The target is a gene transfer agent family protein: MRPARSFVWPAGEHDFCLGIGELRALEQRSDAGCFVILTRLLTSQWKIDDVLQPIRLGLIGGGMDEREAQRTIDRALEIASPYSLAVPAATILHSFLMWDEEADQPGELKAGTEKAARRSRTEKQDGPSST

The starting nanobody, numbered sequentially: ELQLVESGGGLVQAGGSLTVSCAASGDISGIYIMGWSRQAPGKERELVAEIFLGIMTTYADTVKGRFTISRDNAKNTLYLQMNSLKPEDTAMYYCAARQLLGDLPAIHWGQGTQVTVSG

This is the structural model for those sequences.
């Protein structure tokens, strides 16, 4: 399981985690697959639940109980518009859907997975290395 | 196709400041993350800073408070302002962009710009 990640957002700094259970719950609430939800956020075609539920479920997966997570969302909406919250929503969701280039590397951001790092490696080095 | 060109690297004394730039050109549609990574000799590449959707910034712990990432959307140029530089900041600095092409994510890297901190 990917460990929780801390983000600074309009309601402060909190730990977030979207495990498989939270991702399935998100899909049920937003009526779409997680990548479609991310795409809606990235292209400004989001519904309100596409914004609020990644944050709320991320707080719950990060250790907050459901009532406290909802209160945190309510406080965030008093000080930030849903438009402003769409950015942290997308950031959180992206972090747990597309982490495999960064996650699982203990304390280092190694080229651990081949997905993102493969584009830099598939641009092969034609020049001589020390030889 | 999306192309990224870094510039602004150089030699600077410890405690000094330097700004590196990354110009994005070509097919810039669908970019949702731009960021900087660095690789020192004999070490793995490490993430330094990212800006998500041009708004939300994150930093590696080793650079927080000293480095600032920003983007000029009109010029499609990413900046990294580096203050209070230390010799351990010496590395090749790479610009990266994550782009959504339809429903397929892709990452692009620039060629890198060398930053050397003496002293």
């Amino acid at each position: 399981m990917r460990p929780a990640r801390s983000f600074v957002w309009p309601a402060g700094e909190h730990d977030f985690c979207l495990g498989i259970g939270e991702l399935r719950a998100l899909e049920q609430r937003s009526d779409a697959g997680c990548f479609v939800i991310l795409t809606r956020l990235l292209t400004s075609q989001w519904k309100i639940d596409d914004v609020l539920q990644p944050i709320r479920l991320g707080l719950i997966g990060g250790g907050m109980d459901e009532r406290e997570a909802q209160r945190t969302i309510d406080r965030a909406l008093e000080i930030a518009s849903p438009y402003s919250l769409a950015v942290p929503a997308a950031t959180i969701l992206h972090s747990f859907l597309m982490w495999d280039e960064e996650a699982d590397q203990p304390g280092e951001l190694k080229a651990g997975t081949e997905k993102a790092a493969r584009r830099s490696r598939t641009e092969k080095q034609d020049g001589p290395s020390s030889t | 196709e999306l192309q990224l060109v870094e510039s602004g690297g150089g030699l600077v004394q410890a405690g000094g400041s330097l700004t590196v730039s990354c110009a994005a050109s070509g097919d810039i549609s669908g970019i949702y993350i731009m960021g900087w990574s660095r690789q020192a000799p004999g070490k793995e590449r490490e993430l330094v800073a990212e800006i998500f959707l041009g708004i939300m910034t994150t930093y590696a712990d080793t650079v927080k408070g000293r480095f600032t990432i920003s983007r000029d959307n009109a010029k499609n140029t990413l900046y990294l302002q580096m203050n209070s530089l230390k010799p351990e900041d010496t590395a090749m600095y790479y610009c990266a962009a994550r782009q959504l092409l339809g429903d397929l994510p892709a990452i692009h890297w620039g060629q890198g710009t060398q930053v050397t901190v003496s002293g």

The structures and effects on binding described here are computed predictions, not measurements.

## Candidate 1: I107L

Ile107, in the binder's CDR3, only grazes target Ala116. With I107L the design ranks about the same, so the starting nanobody remains the parent. Leucine brushes target Glu101 in a shifted pose, and binder Tyr32 loses its hydrogen bond to target His94. One marginal contact seems to replace another.

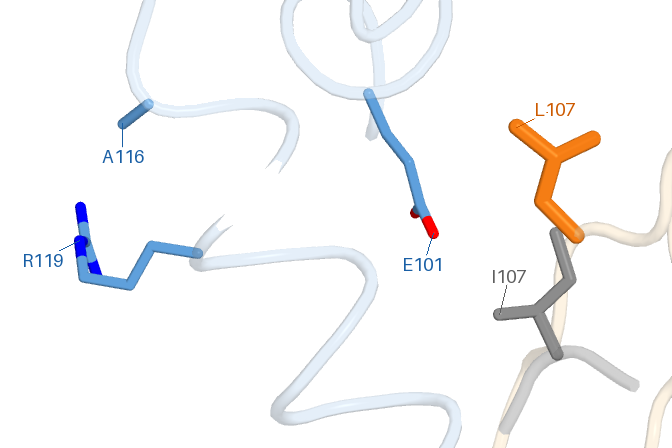
I107L near target Glu101, Ala116 and Arg119, with the old side chain gray, the new one orange and target residues blue. Throughout, dashed lines are the polar contacts of just the one model drawn; some don't hold up in repeat predictions, and the text doesn't count them.

## Candidate 2: I33R and F52T

Ile33 in CDR1 rests on target His94, while Phe52 in CDR2 covers the target's helical residues Leu42, Ala90, Thr91 and His94. Changing both ranks worse, and no reliable complex emerges. Threonine probably covers too little of this patch, though burying arginine's charge could also be costly.

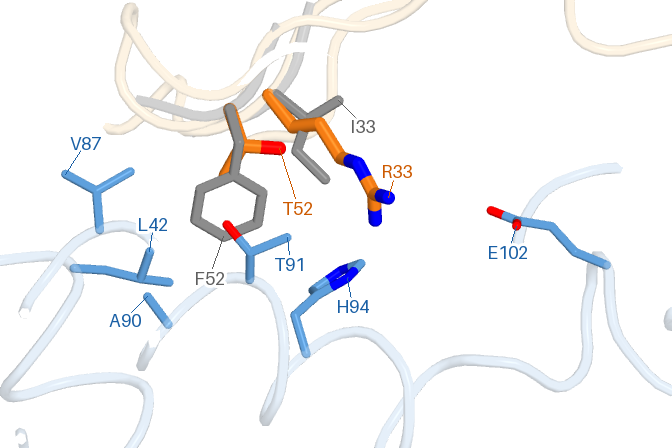
F52T and I33R overlaid on the parent's pose, with target Leu42, Thr91 and His94.

## Candidate 3: I33R and L53F

Here the changes replace Ile33, against target His94, and CDR2's Leu53, against target Leu42 and Val87. The candidate is expected to be a weaker binder and cannot be placed confidently. Arginine is common to both setbacks, which casts suspicion on it without isolating it.

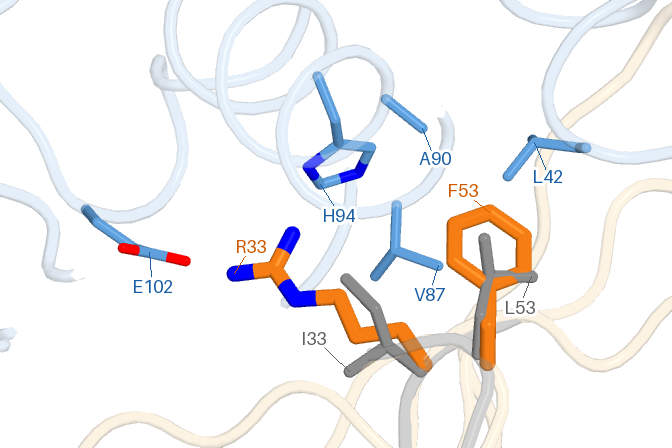
L53F and I33R overlaid on the parent's pose, with target Leu42, Val87 and His94.

## Candidate 4: I33L

I33L moves the branch point of the side chain lying on target His94. It ranks better and becomes the parent. The pose shifts and leucine only skims the histidine, so the contacts do not explain the gain.

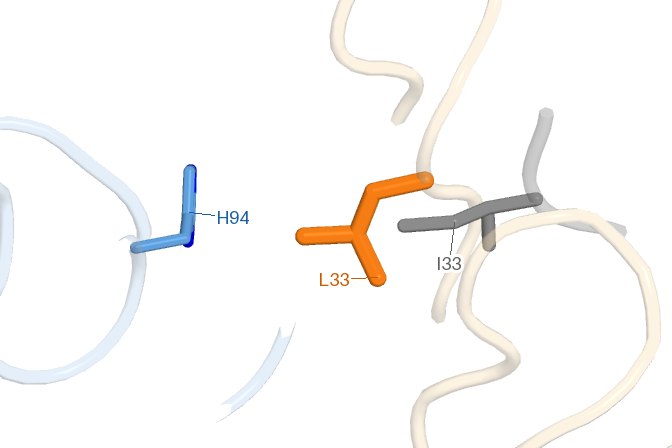
I33L beside target His94.

## Candidate 5: M56Y and L100V

Met56 in CDR2 nestles among target Phe7, Val87, Pro88 and Thr91, and Leu100 in CDR3 meets target Leu42. The pair of changes ranks far worse, leaving the binding mode uncertain. A rigid ring may not fit where flexible methionine does, or valine may be too short to reach.

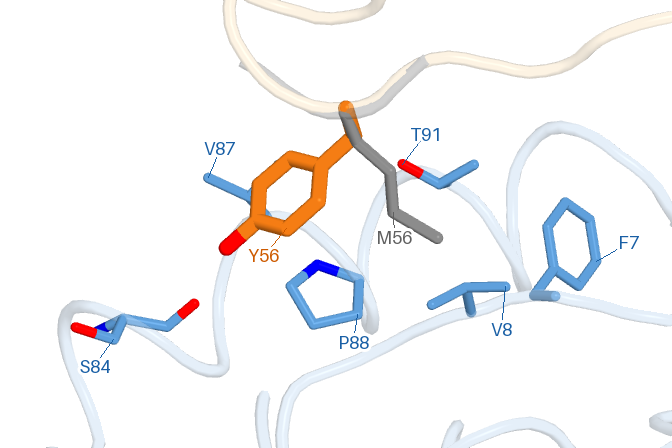
M56Y overlaid on the parent's pose, with target Phe7, Val87, Pro88 and Thr91.

## Candidate 6: F52A

F52A removes the ring spanning target Leu42, Ala90, Thr91 and His94. A far weaker binder is expected, with no dependable pose. A methyl group presumably leaves this largely nonpolar surface uncovered.

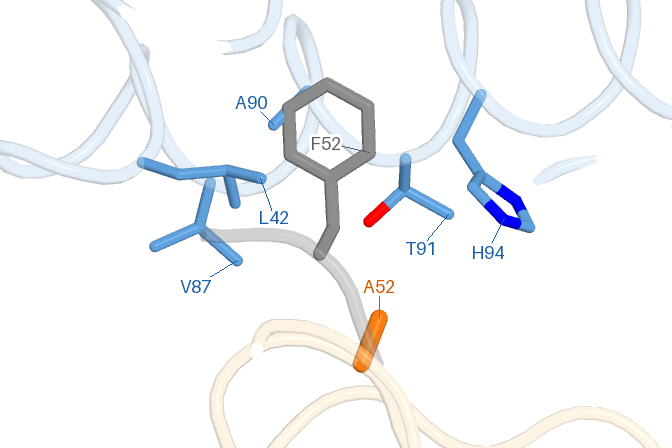
F52A facing target Leu42, Ala90, Thr91 and His94.

## Candidate 7: R98Y and I107L

In CDR3, Arg98 lies against target His94 and Glu102, while Ile107 has no consistent partner. This combination ranks far better, and both changes carry forward. In the adjusted pose, Tyr98 keeps arginine's partners and adds target Met98, Leu107 meets target Glu101, and Leu33 settles onto target His94. An aromatic ring plausibly suits the histidine and methionine surface. Since I107L alone made no difference earlier, tyrosine is the likelier contributor, although the two may cooperate.

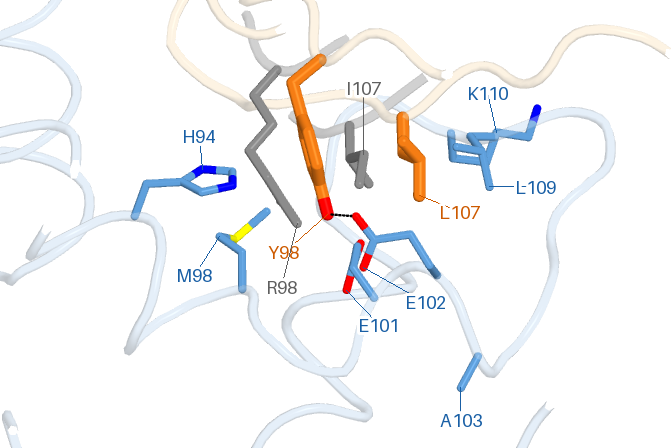
R98Y and I107L with target His94, Met98, Glu101 and Glu102.

## Candidate 8: I31V and A96K

Neither Ile31 in CDR1 nor Ala96 in CDR3 touches the target consistently. With both changed, the design is expected to be a stronger binder and becomes the parent. The pose moves, and Lys96 reaches target Glu102 to form a salt bridge, while Val31 stays unengaged. Charge pairing is the likely benefit, but neither change is tested alone.

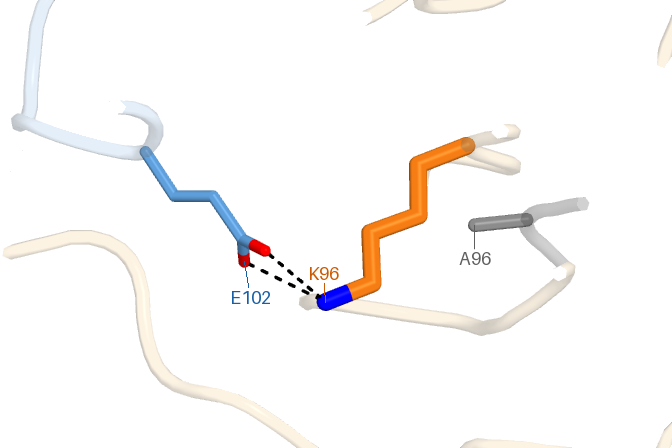
A96K beside target Glu102.

## Candidate 9: F52R and P105T

Phe52 sits on target Leu42, Ala90, Thr91 and His94, and CDR3's Pro105 on target Phe35 and Met98. Replacing them ranks far worse and yields no convincing complex. Both changes bring polar groups to largely nonpolar surfaces, and losing proline may also loosen the loop.

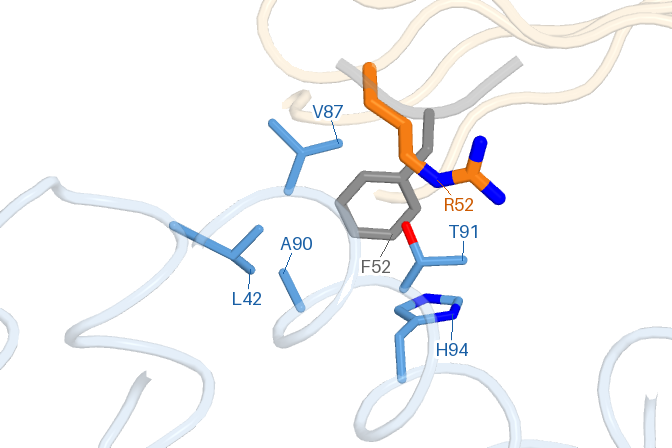
F52R with target Leu42, Ala90, Thr91 and His94.

## Candidate 10: Y32N

Tyr32 in CDR1 presses against target Leu42 and His94, hydrogen bonding to the latter. Y32N is expected to be a far weaker binder, and its placement is unresolved. Asparagine can form hydrogen bonds, but probably lacks the ring's reach and packing area.

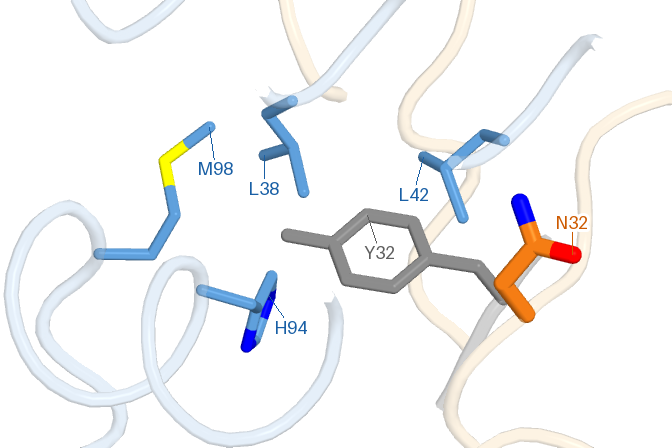
Y32N near target Leu38, Leu42, His94 and Met98.

## Candidate 11: I55V and D103F

Ile55 in CDR2 grazes target Val87, as Asp103 in CDR3 does target Thr39. The ranking is essentially unchanged, and the parent stays. Both new side chains sit more snugly on those partners in a shifted pose, suggesting that these contacts matter little or that the effects cancel.

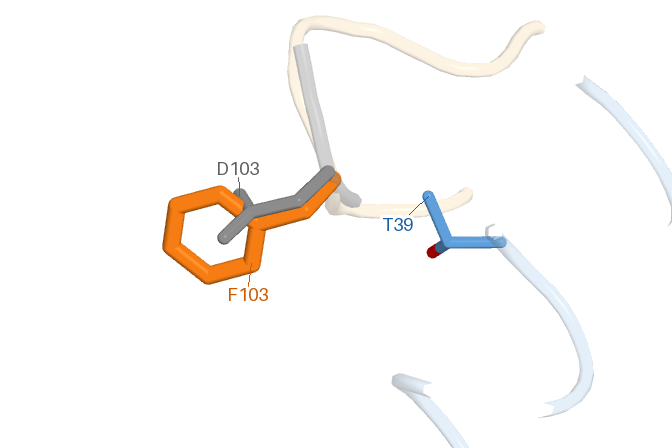
D103F beside target Thr39.

## Candidate 12: F52W

F52W enlarges the ring covering target Leu42, Ala90, Thr91 and His94. It ranks worse. The binder shifts, and tryptophan retains only target Thr91 and His94. Aromatic character alone seems insufficient: the ring must also be the size that fits.

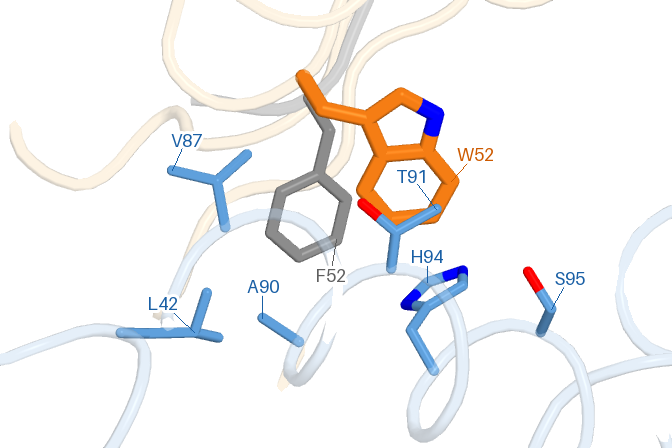
F52W among target Leu42, Ala90, Thr91 and His94.

## Candidate 13: L33I and L107I

These reversions affect Leu33, on target His94, and Leu107, on target Glu101 and Glu102. Together they rank far worse. The pose moves, and the isoleucines keep those contacts except the one with target Glu102. That modest loss hardly explains the drop, though the direction agrees with the earlier preference for Leu33.

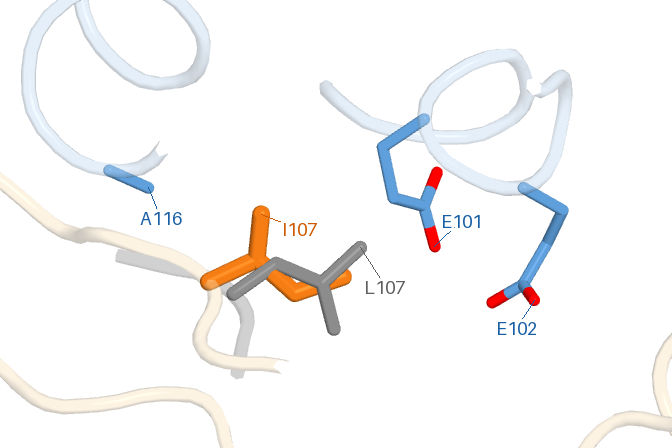
L107I near target Glu101, Glu102 and Ala116.

## Candidate 14: I55F

I55F puts a ring where isoleucine lightly touches target Val87. The prediction is a weaker binder. Phenylalanine finds no lasting contact in the altered pose. Given that valine was tolerated in candidate 11, extra bulk may be the problem.

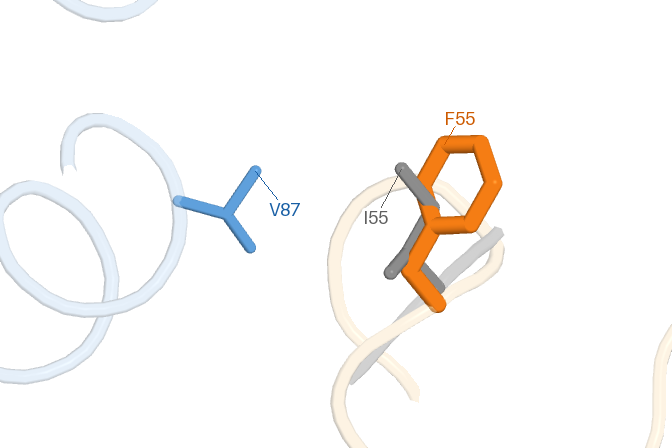
I55F near target Val87.

## Candidate 15: A106M

Ala106 in CDR3 has no regular target partner. Lengthening it to methionine leaves the ranking about level, and the change is not kept. Although the pose shifts, methionine also stays unengaged, so this position probably contributes little.

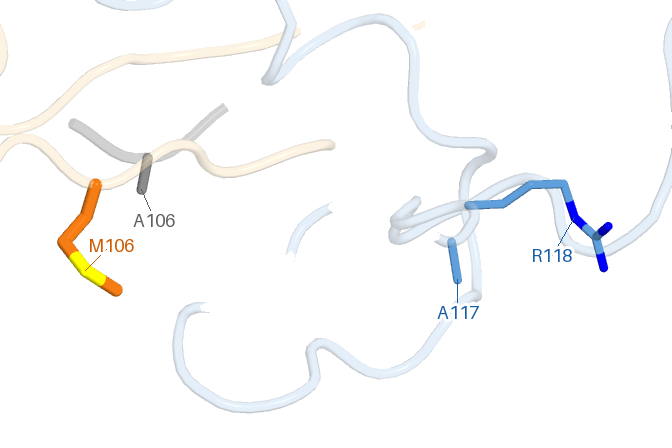
A106M with target Ala117 and Arg118.

## Candidate 16: Y98R and A106V

Tyr98 contacts target His94, Met98 and Glu102, hydrogen bonding to the last, whereas Ala106 is unengaged. The candidate ranks far worse. Arg98 keeps target His94 and forms salt bridges with target Glu101 and Glu102, but loses target Met98, and Leu33 slips off the histidine as the pose moves. Val106 gains no steady contact. The likeliest reading is that salt bridges here cannot replace tyrosine's packing.

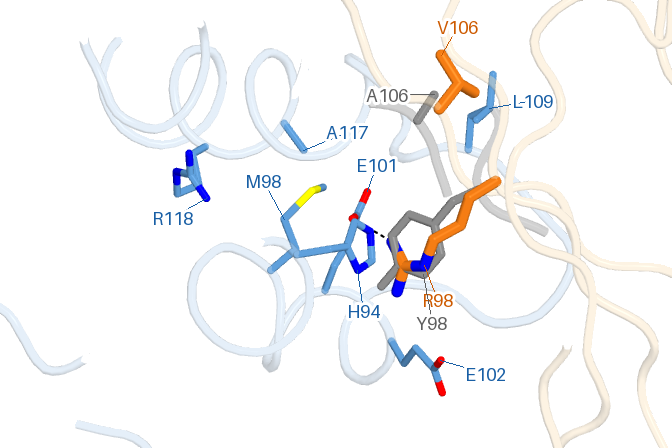
Y98R and A106V with target His94, Met98, Glu101 and Glu102.

## Candidate 17: K96A and Y98R

Lys96 pairs with target Glu102, and Tyr98 spans target His94, Met98 and Glu102. Reverting both is expected to give a far weaker binder. In the shifted pose, Ala96 loses contact, Arg98 touches target His94 and bridges to target Glu101, and Leu33 again loses its packing. This supports a joint role for lysine and tyrosine without separating their shares.

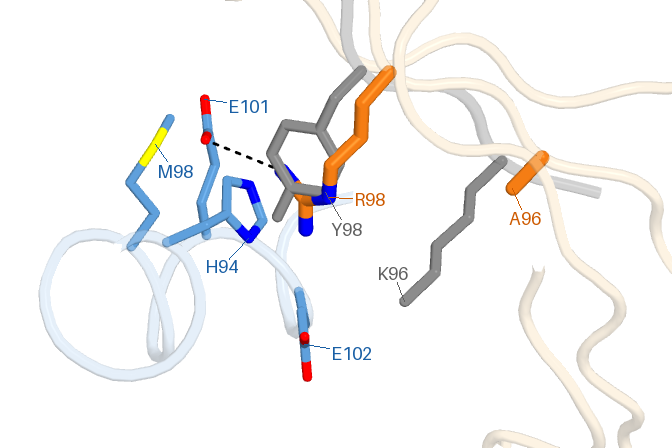
Y98R and K96A with target His94, Met98, Glu101 and Glu102.

## The resulting design

Candidate 8 is the best overall, carrying I31V, I33L, A96K, R98Y and I107L. It ranks far better than the start and has a confidently predicted interface.

Its sequence: ELQLVESGGGLVQAGGSLTVSCAASGDISGVYLMGWSRQAPGKERELVAEIFLGIMTTYADTVKGRFTISRDNAKNTLYLQMNSLKPEDTAMYYCKAYQLLGDLPALHWGQGTQVTVSG

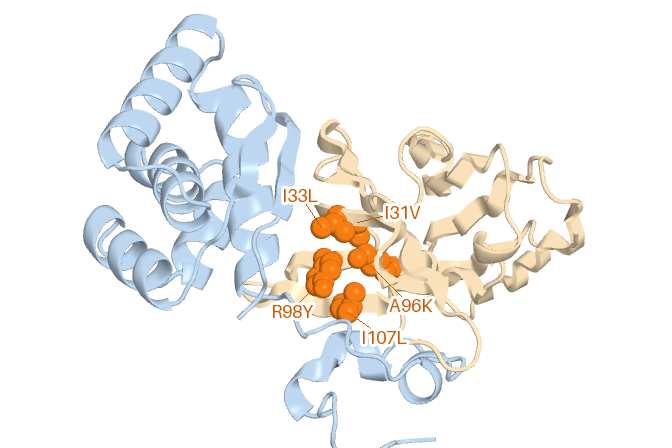
The final complex, with the target pale blue, the binder pale orange and side chains that differ from the start as orange spheres.

## What the target favors

On the target's helical surface around Leu42 and His94, the predictions favor closely fitting aromatic and aliphatic side chains. Single changes support the binder's Phe52, Tyr32 and Leu33. Its Leu53, Met56, Leu100 and Pro105 extend the nonpolar contact and seem worth keeping, though each was changed only in a pair.

Toward the target's acidic loop at Glu101 and Glu102, paired changes favor Tyr98 for packing and a hydrogen bond, Lys96 for a salt bridge, and Leu107 alongside. Positive charge appears useful at binder position 96, where it adds a contact, but not at 98, where it displaces a ring.

The predictions argue against shrinking or enlarging Phe52, shortening Tyr32, adding bulk at binder position 55 and, less directly, placing arginine at 33 or 52. Larger hydrophobic residues at binder positions 103 and 106 show no evident benefit.